# Nanobody mutations against mycobacterial LpqH

The target is the lipoprotein LpqH, or possibly one domain of it, from an unclassified Mycobacterium. The site is a surface of β-strands and adjoining loops, with hydrophobic, polar and charged side chains.

Target sequence: MKSTTTSTDASATHSDSLTLAGTAFPLHDVQCRDMGGAVIVTAKTQSGEGVTVDAAGGKLETLDFSAGGIAYFWEPTSTGGAPPPTLTRDGDNYTVTGKIKQLHDYTKLSDFTFRATCPR

Starting nanobody: QVQLQESGGGLVQAGGSLRLSCAASERLSSLYAMGWFRQGPGKEREFAAAIRLRGGRTYYADSVKGRFTISRDNDKNTVYLQMNSLKPDDTAVYYCAAHSGVHNFLFDQDDPDIYWGQGTQVTVSS

Here is the predicted structure of the unmutated complex.
């Protein structure tokens, strides 16, 4: 399966972003792929750092990204003491909001919002 | 550069089982994901199973779900594909894949961060 898309789609240019601790990182190269019932959304920041969201059956399963040189992740068994992030889908639009911990310091939580539109 | 070596293929009767192994040249903790693709006679290569190496979440194509199980042994730098209830349609060359980056998981075959093994043949006779 190949799903290479550009971020020149007008909706993708206006809506695709990661906000982390109040700092916005525009996203590009949004790709969405079905993996046996899981939709995997990937994107890149302007610096080429990656974001990966795993959503299965409307439920967030994992989330990881690097932004500003710091890596973050979330999974149900490794929360850093925060409630699970909230996944909202509206058609092809994915929004994930919540708190996420740093990969190398599980006690450091940051507020984040991820927003991306799957290319058609 | 990640090198991958598959083993465990062979001939098996329908209903039987095989376990494939894929040894990586690096520690699994340095990789994002590993998985298995397969290419049957006259078909395009297709996704079969994958494991995210951070956290261990697994993914399966609908055609193998419930019959195949992907797992890993971090101490041996090896990922396994346990294949049960095999059918003639499972006949294929099975390729191990590994992704060293965070984005573009395993599905963009042109992704320079994806490394492939040489493949191992699985033949399921009726």
């Amino acid at each position: 399966m190949k799903s290479t898309t550009t971020s020149t789609d007008a909706s993708a240019t206006h809506s695709d972003s990661l906000t982390l601790a109040g700092t916005a990182f525009p996203l590009h190269d949004v790709q969405c792929r079905d993996m046996g019932g899981a939709v995997i959304v990937t994107a890149k920041t302007q610096s080429g750092e990656g974001v990966t969201v795993d959503a299965a059956g409307g439920k967030l399963e994992t989330l990881d990204f690097s932004a500003g040189g710091i890596a973050y992740f979330w999974e149900p068994t490794s929360t850093g003491g925060a409630p699970p992030p909230t996944l909202t889908r509206d058609g092809d639009n994915y929004t994930v909001t919540g708190k996420i911990k740093q990969l190398h310091d599980y006690t450091k939580l940051s507020d984040f919002t991820f927003r991306a539109t799957c290319p058609r | 550069q990640v090198q991958l070596q598959e083993s465990g293929g062979g001939l098996v009767q329908a209903g039987g089982s095989l376990r494939l192994s894929c040894a990586a040249s690096e520690r699994l903790s340095s990789l994002y994901a590993m998985g298995w693709f397969r290419q049957g006679p006259g078909k395009e290569r297709e996704f079969a199973a994958a494991i995210r190496l951070r956290g261990g979440r697994t993914y399966y194509a609908d055609s193998v779900k419930g019959r195949f199980t992907i797992s890993r042994d971090n101490d041996k730098n090896t990922v396994y594909l346990q294949m049960n209830s095999l059918k003639p349609d499972d006949t294929a060359v099975y390729y191990c894949a590994a992704h060293s980056g965070v984005h573009n998981f395993l599905f963009d075959q042109d992704d320079p961060d994806i490394y492939w093994g040489q493949g191992t043949q699985v033949t399921v006779s009726s």

Numbering is sequential along each chain, not an antibody scheme. All structures and binding effects here, however plausible, are computed rather than measured. Each step mutates the nanobody and is compared with the parent, the best design so far. Only improvements carry forward.

## 1. p.Arg57Gln

The predicted effect of p.Arg57Gln is that binding gets much weaker. In the parent, CDR2 Arg57 forms a salt bridge with target Asp54 and lies against target Glu61 and Thr62. The variant has no reliable pose to inspect, but neutral glutamine probably suits this acidic patch poorly.

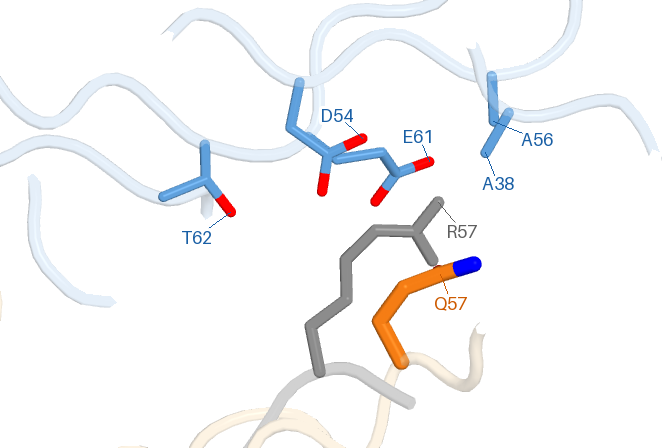
The p.Arg57Gln site near target Asp54, Glu61 and Thr62, with the old side chain gray, the new one orange and target residues blue. Throughout, dashed lines are the polar contacts of just the one model drawn; only those that persist from model to model count as bonds in the text.

## 2. p.Leu106Phe

Predicted binding after p.Leu106Phe is improved. Leu106 in CDR3 has no lasting contact, whereas phenylalanine rests on target Arg33, Ile40 and Thr42. The larger ring apparently reaches surface that leucine leaves uncovered. Nearby, binder His103 gains hydrogen bonds to target Thr52 and Asp64, while Phe107 leaves target Arg33. This variant becomes the parent.

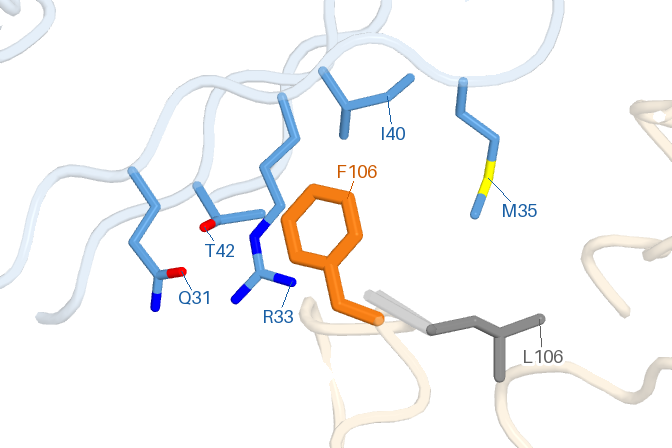
The p.Leu106Phe site with target Arg33, Ile40 and Thr42.

## 3. p.Tyr32Val

For the p.Tyr32Val variant, the computed affinity declines. Tyr32 in CDR1 hydrogen-bonds to target Thr52 and Asp64. Valine, short and without a hydroxyl, keeps neither contact, and binder His103 also loses its bond to Asp64. Tyrosine's reach and polar tip both seem useful.

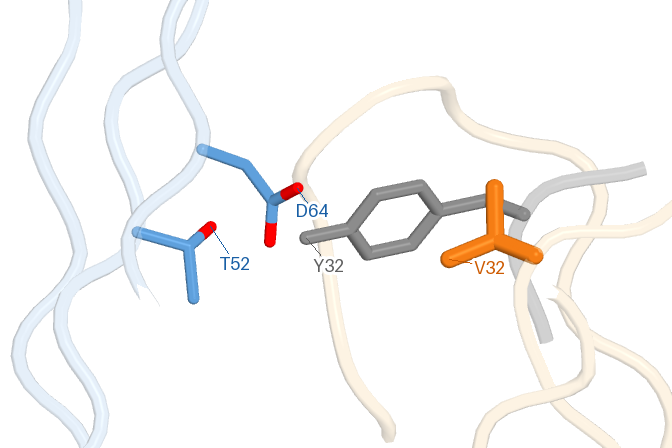
The p.Tyr32Val site with target Thr52 and Asp64.

## 4. p.Arg52Gln + p.Gln109Pro

With p.Arg52Gln + p.Gln109Pro, the modelled association improves. CDR2 Arg52 gives up a salt bridge to target Asp64 and a hydrogen bond to target Thr62, and glutamine only grazes the surface. CDR3 position 109 makes no stable contact before or after.

Elsewhere, the binder's Gly56 backbone gains a hydrogen bond to target Glu75. Binder His103 trades several bonds for new ones to target Thr52 and the Gly50 backbone. The loops may settle more favorably, though neither mutation can be credited alone. Both enter the parent.

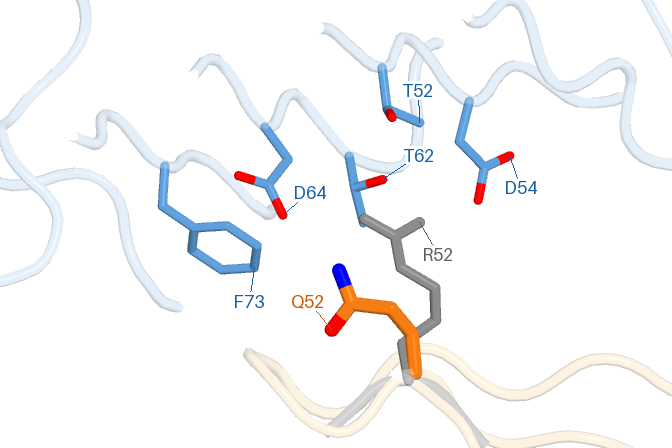
The p.Arg52Gln site with target Thr62, Asp64 and Phe73.

## 5. p.Ser30Glu + p.Phe107Leu

There is reason to expect that p.Ser30Glu + p.Phe107Leu makes binding much weaker. CDR1 position 30 stays out of steady contact. CDR3 Phe107 has no regular partner either, while leucine meets target Arg33 and Thr42. However, the bonds from binder Gly56 to target Glu75 and from His103 to target Gly50 disappear. This pair alone cannot show which mutation is responsible.

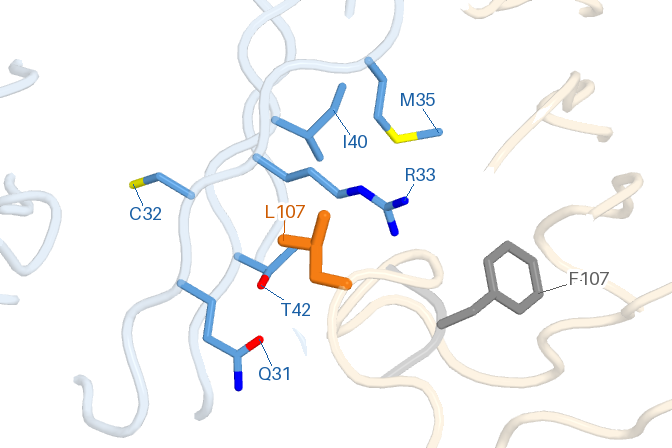
The p.Phe107Leu site near target Arg33 and Thr42, with the old binder overlaid on the new pose.

## 6. p.Tyr32His + p.Gly55Lys

The likely effect of p.Tyr32His + p.Gly55Lys is a large drop in computed binding. Histidine only brushes target Asp64, losing the tyrosine's hydrogen bond. Lys55 in CDR2, like the glycine before it, hardly reaches target Glu75, and neighboring Gly56 loses its bond to that residue. Shorter reach at 32 or lost backbone freedom at 55 could each contribute.

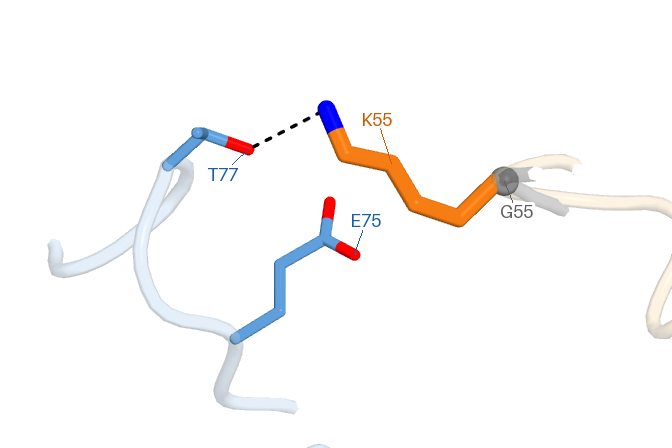
The p.Gly55Lys site near target Glu75 and Thr77, with the old binder overlaid on the new pose.

## 7. p.Phe105Asn + p.Phe106Trp

Binding after p.Phe105Asn + p.Phe106Trp is predicted to be greatly reduced. Both CDR3 phenylalanines cover target Met35 and Ile40, and Phe106 also touches target Arg33. In a shifted pose, Asn105 hydrogen-bonds to target Gln31 and Trp106 finds no stable partner. One polar bond seems a poor exchange for this hydrophobic packing.

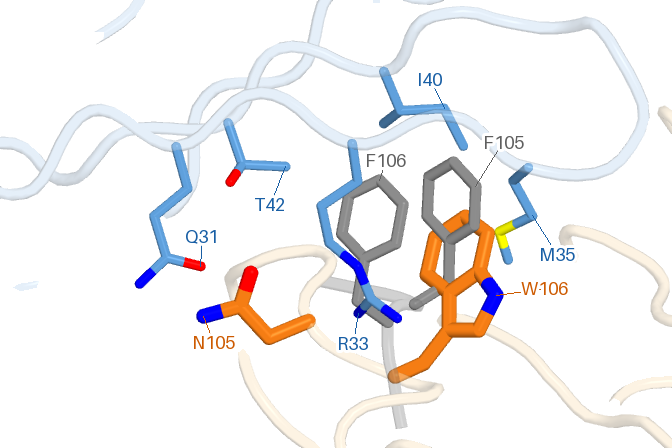
The p.Phe105Asn + p.Phe106Trp sites near target Gln31, Arg33, Met35 and Ile40, with the old binder overlaid on the new pose.

## 8. p.Phe105Val + p.Asp108Gly

For the p.Phe105Val + p.Asp108Gly variant, the expected affinity falls steeply. Valine remains hydrophobic but scarcely reaches target Met35 and Ile40. Glycine removes the salt bridge between CDR3 Asp108 and target Arg33, and binder His103 loses its bonds to target Gly50 and Thr52. Lost packing and lost charge pairing may both matter.

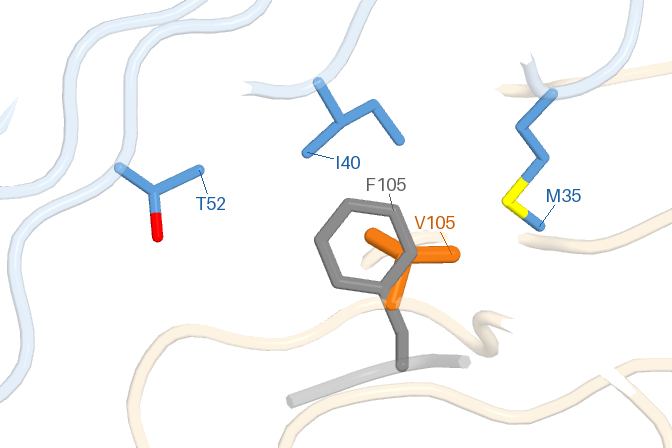
The p.Phe105Val site with target Met35 and Ile40.

## 9. p.Phe107Leu

With p.Phe107Leu, the modelled association deteriorates sharply. Leucine gains contact with target Arg33, but binder Gly56 and His103 again lose their bonds to target Glu75 and Gly50. This mutation is therefore enough to produce a loss like that in step 5. Phe107 may support the shape of CDR3 without steadily touching the target.

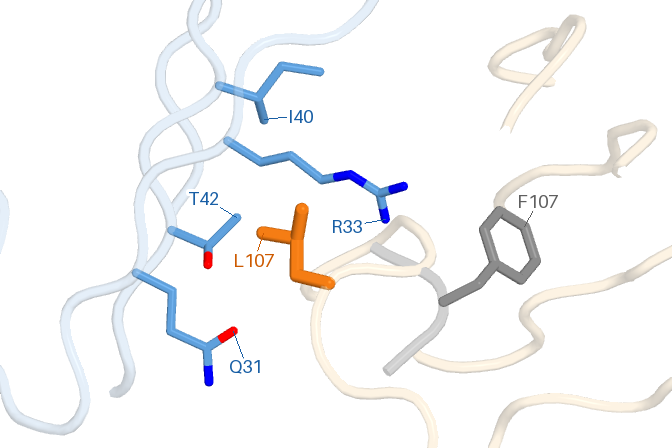
The p.Phe107Leu site near target Arg33, with the old binder overlaid on the new pose.

## 10. p.Tyr32Lys + p.Phe105Tyr

There is reason to expect that p.Tyr32Lys + p.Phe105Tyr weakens binding greatly. Despite its complementary charge, lysine makes only marginal contact with target Asp64, where tyrosine forms a hydrogen bond. Residue 105 leaves target Met35 and Ile40 for Thr52, and the pose shifts. Two contact points change together, so their effects cannot be separated here.

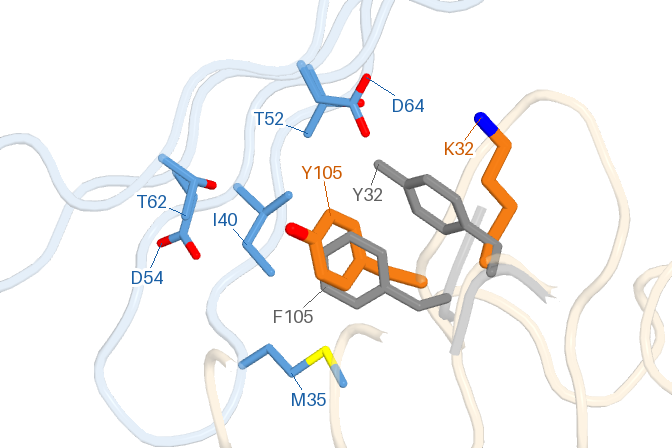
The p.Tyr32Lys + p.Phe105Tyr sites with target Met35, Ile40, Thr52 and Asp64.

## 11. p.Phe105Tyr

The predicted effect of p.Phe105Tyr alone is that binding gets much weaker. The ring again moves from target Met35 and Ile40 to Thr52, and binder Gly56 and His103 lose their bonds to target Glu75 and Gly50. The only addition is a hydroxyl, which suggests that this spot tolerates neither extra polarity nor extra length well.

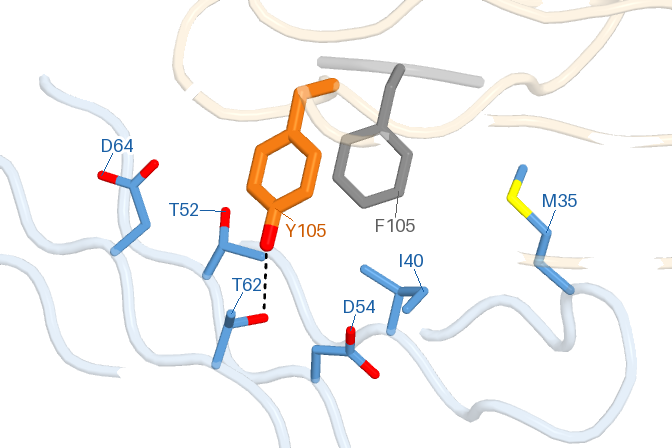
The p.Phe105Tyr site with target Met35, Ile40 and Thr52.

## 12. p.Tyr59Val

Predicted binding after p.Tyr59Val is far lower. Tyr59 in CDR2 lies across target Met35, Ala38 and Ile40 and hydrogen-bonds to target Asp54. Valine keeps only faint contact with Met35 and Ala38, apparently too small to cover the patch and unable to make the bond.

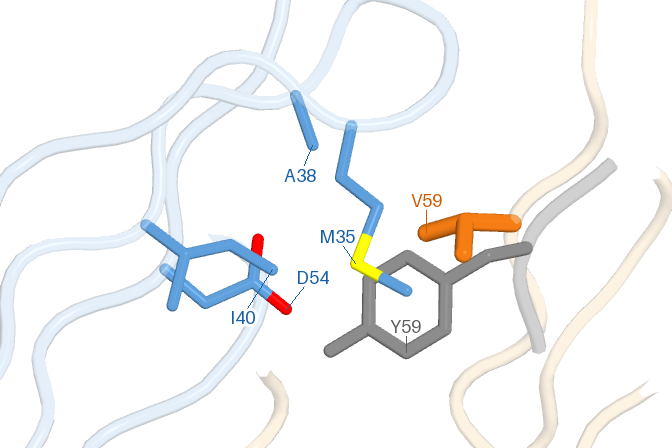
The p.Tyr59Val site with target Met35, Ala38, Ile40 and Asp54.

## 13. p.His103Leu + p.Asp108Trp

For the p.His103Leu + p.Asp108Trp variant, the computed affinity declines heavily. His103 hydrogen-bonds to target Thr52, Ser66 and the Gly50 backbone, whereas nonpolar leucine holds no contact. Trp108 abandons the salt bridge with target Arg33 and rests on target Asp29 and Gln31. The pose shifts, plausibly because CDR3 loses two polar anchors at once.

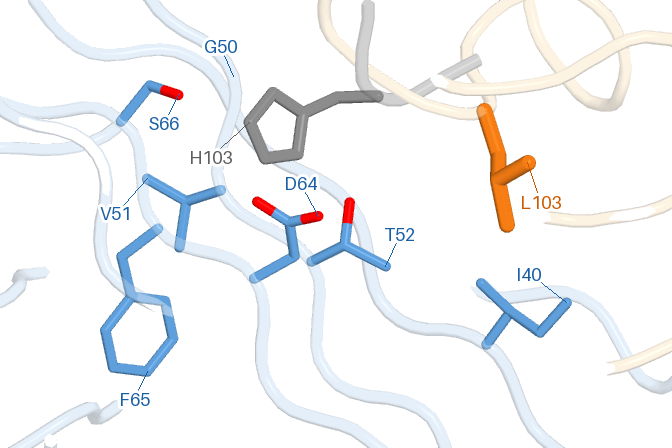
The p.His103Leu site with target Gly50, Thr52 and Ser66.

## 14. p.Tyr59Met

With p.Tyr59Met, the modelled association becomes much poorer. Methionine still packs against target Met35 and Ile40 but loses Ala38 and the hydrogen bond to Asp54. Binder Lys65 also loses its bond to the target Gly36 backbone. Together with step 12, this suggests that hydrophobic contact alone cannot replace tyrosine's ring and hydroxyl.

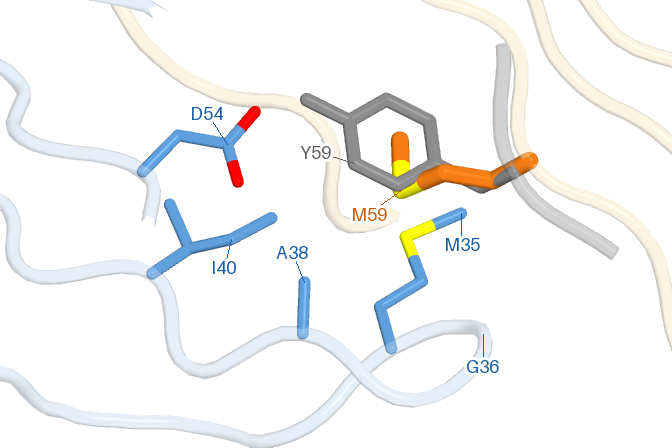
The p.Tyr59Met site with target Met35, Ala38, Ile40 and Asp54.

## 15. p.Phe105Leu

There is reason to expect that p.Phe105Leu makes binding stronger. Leucine meets target Met35 and Ile40 just as phenylalanine does, so the contacts do not explain the gain. It may simply fit better, being longer than valine, less bulky than phenylalanine and free of the polar groups of asparagine and tyrosine. Leu105 joins the parent.

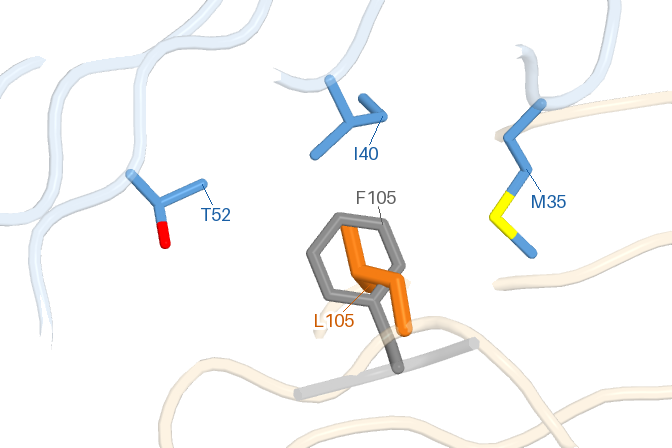
The p.Phe105Leu site with target Met35 and Ile40.

## 16. p.Gln52Arg + p.Phe107Leu

The expected effect of p.Gln52Arg + p.Phe107Leu is that binding gets far weaker. Arg52 forms salt bridges with target Asp64 and Glu75, which glutamine cannot. Leu107, unlike phenylalanine, settles on target Gln31, Cys32, Arg33 and Ile40. Yet the pose shifts, Gly56 loses its bond to target Glu75, and Arg57 leaves target Thr62. The added contacts apparently do not repay the rearrangement.

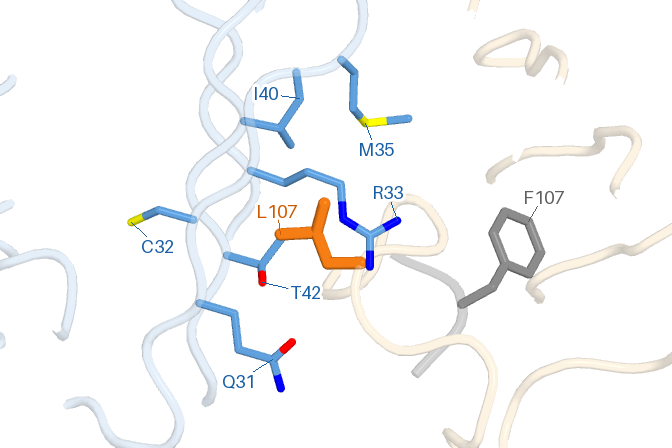
The p.Phe107Leu site near target Gln31, Cys32, Arg33 and Ile40, with the old binder overlaid on the new pose.

## 17. p.Phe107Leu

Binding after p.Phe107Leu, now alongside Leu105, is predicted to be strongly reduced. Leucine picks up target Gln31, Arg33 and Thr42, while binder Gly56 and His103 once more lose their bonds to target Glu75 and Gly50. This supports an indirect role for Phe107, and shows that a loss like that in step 16 does not require Arg52.

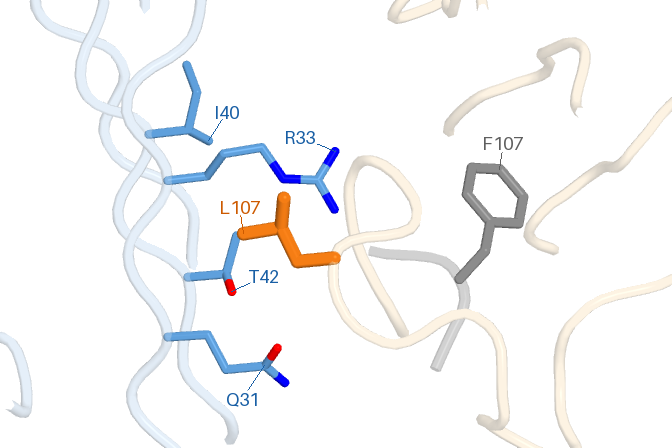
The p.Phe107Leu site near target Gln31, Arg33 and Thr42, with the old binder overlaid on the new pose.

## Final design

The best design comes from step 15 and carries p.Arg52Gln + p.Phe105Leu + p.Leu106Phe + p.Gln109Pro. It is predicted to bind far better than the starting nanobody, with a confidently modelled interface.

Final sequence: QVQLQESGGGLVQAGGSLRLSCAASERLSSLYAMGWFRQGPGKEREFAAAIQLRGGRTYYADSVKGRFTISRDNDKNTVYLQMNSLKPDDTAVYYCAAHSGVHNLFFDPDDPDIYWGQGTQVTVSS

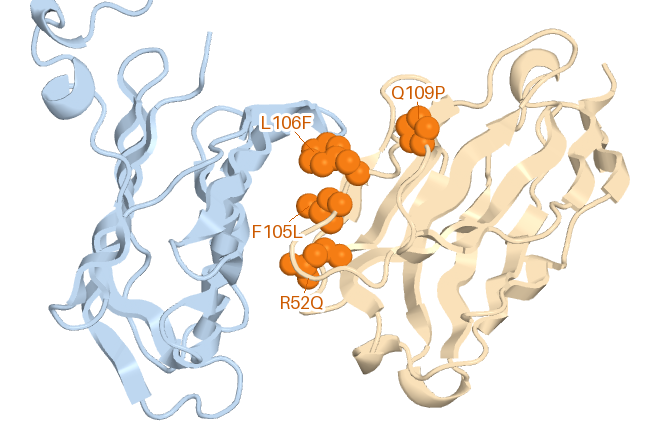
The whole final complex, with the target pale blue, the binder pale orange and side chains that differ from the start as orange spheres.

## What this target wants

The predictions favor close hydrophobic cover of target Met35 and Ile40, supplied by leucine at binder position 105, phenylalanine at 106 and tyrosine at 59. Framework Phe47 adds contact with Met35.

Around that patch, they favor matched polar partners. Binder Arg57 and the Tyr59 hydroxyl engage target Asp54, while Tyr32 and Arg54 engage target Asp64. His103 bonds to target Gly50, Thr52 and Ser66, and Asp108 pairs with target Arg33. The roles of His103 and Asp108 rest on combined mutations, and Arg54 is untested.

The predictions argue against neutralizing Arg57, replacing either tyrosine, or putting small or polar residues at 105. They also favor keeping Phe107, despite its lack of steady contact. New contacts, even salt bridges, appear to be a poor trade when they come with a shifted pose or the loss of the Gly56 and His103 hydrogen bonds.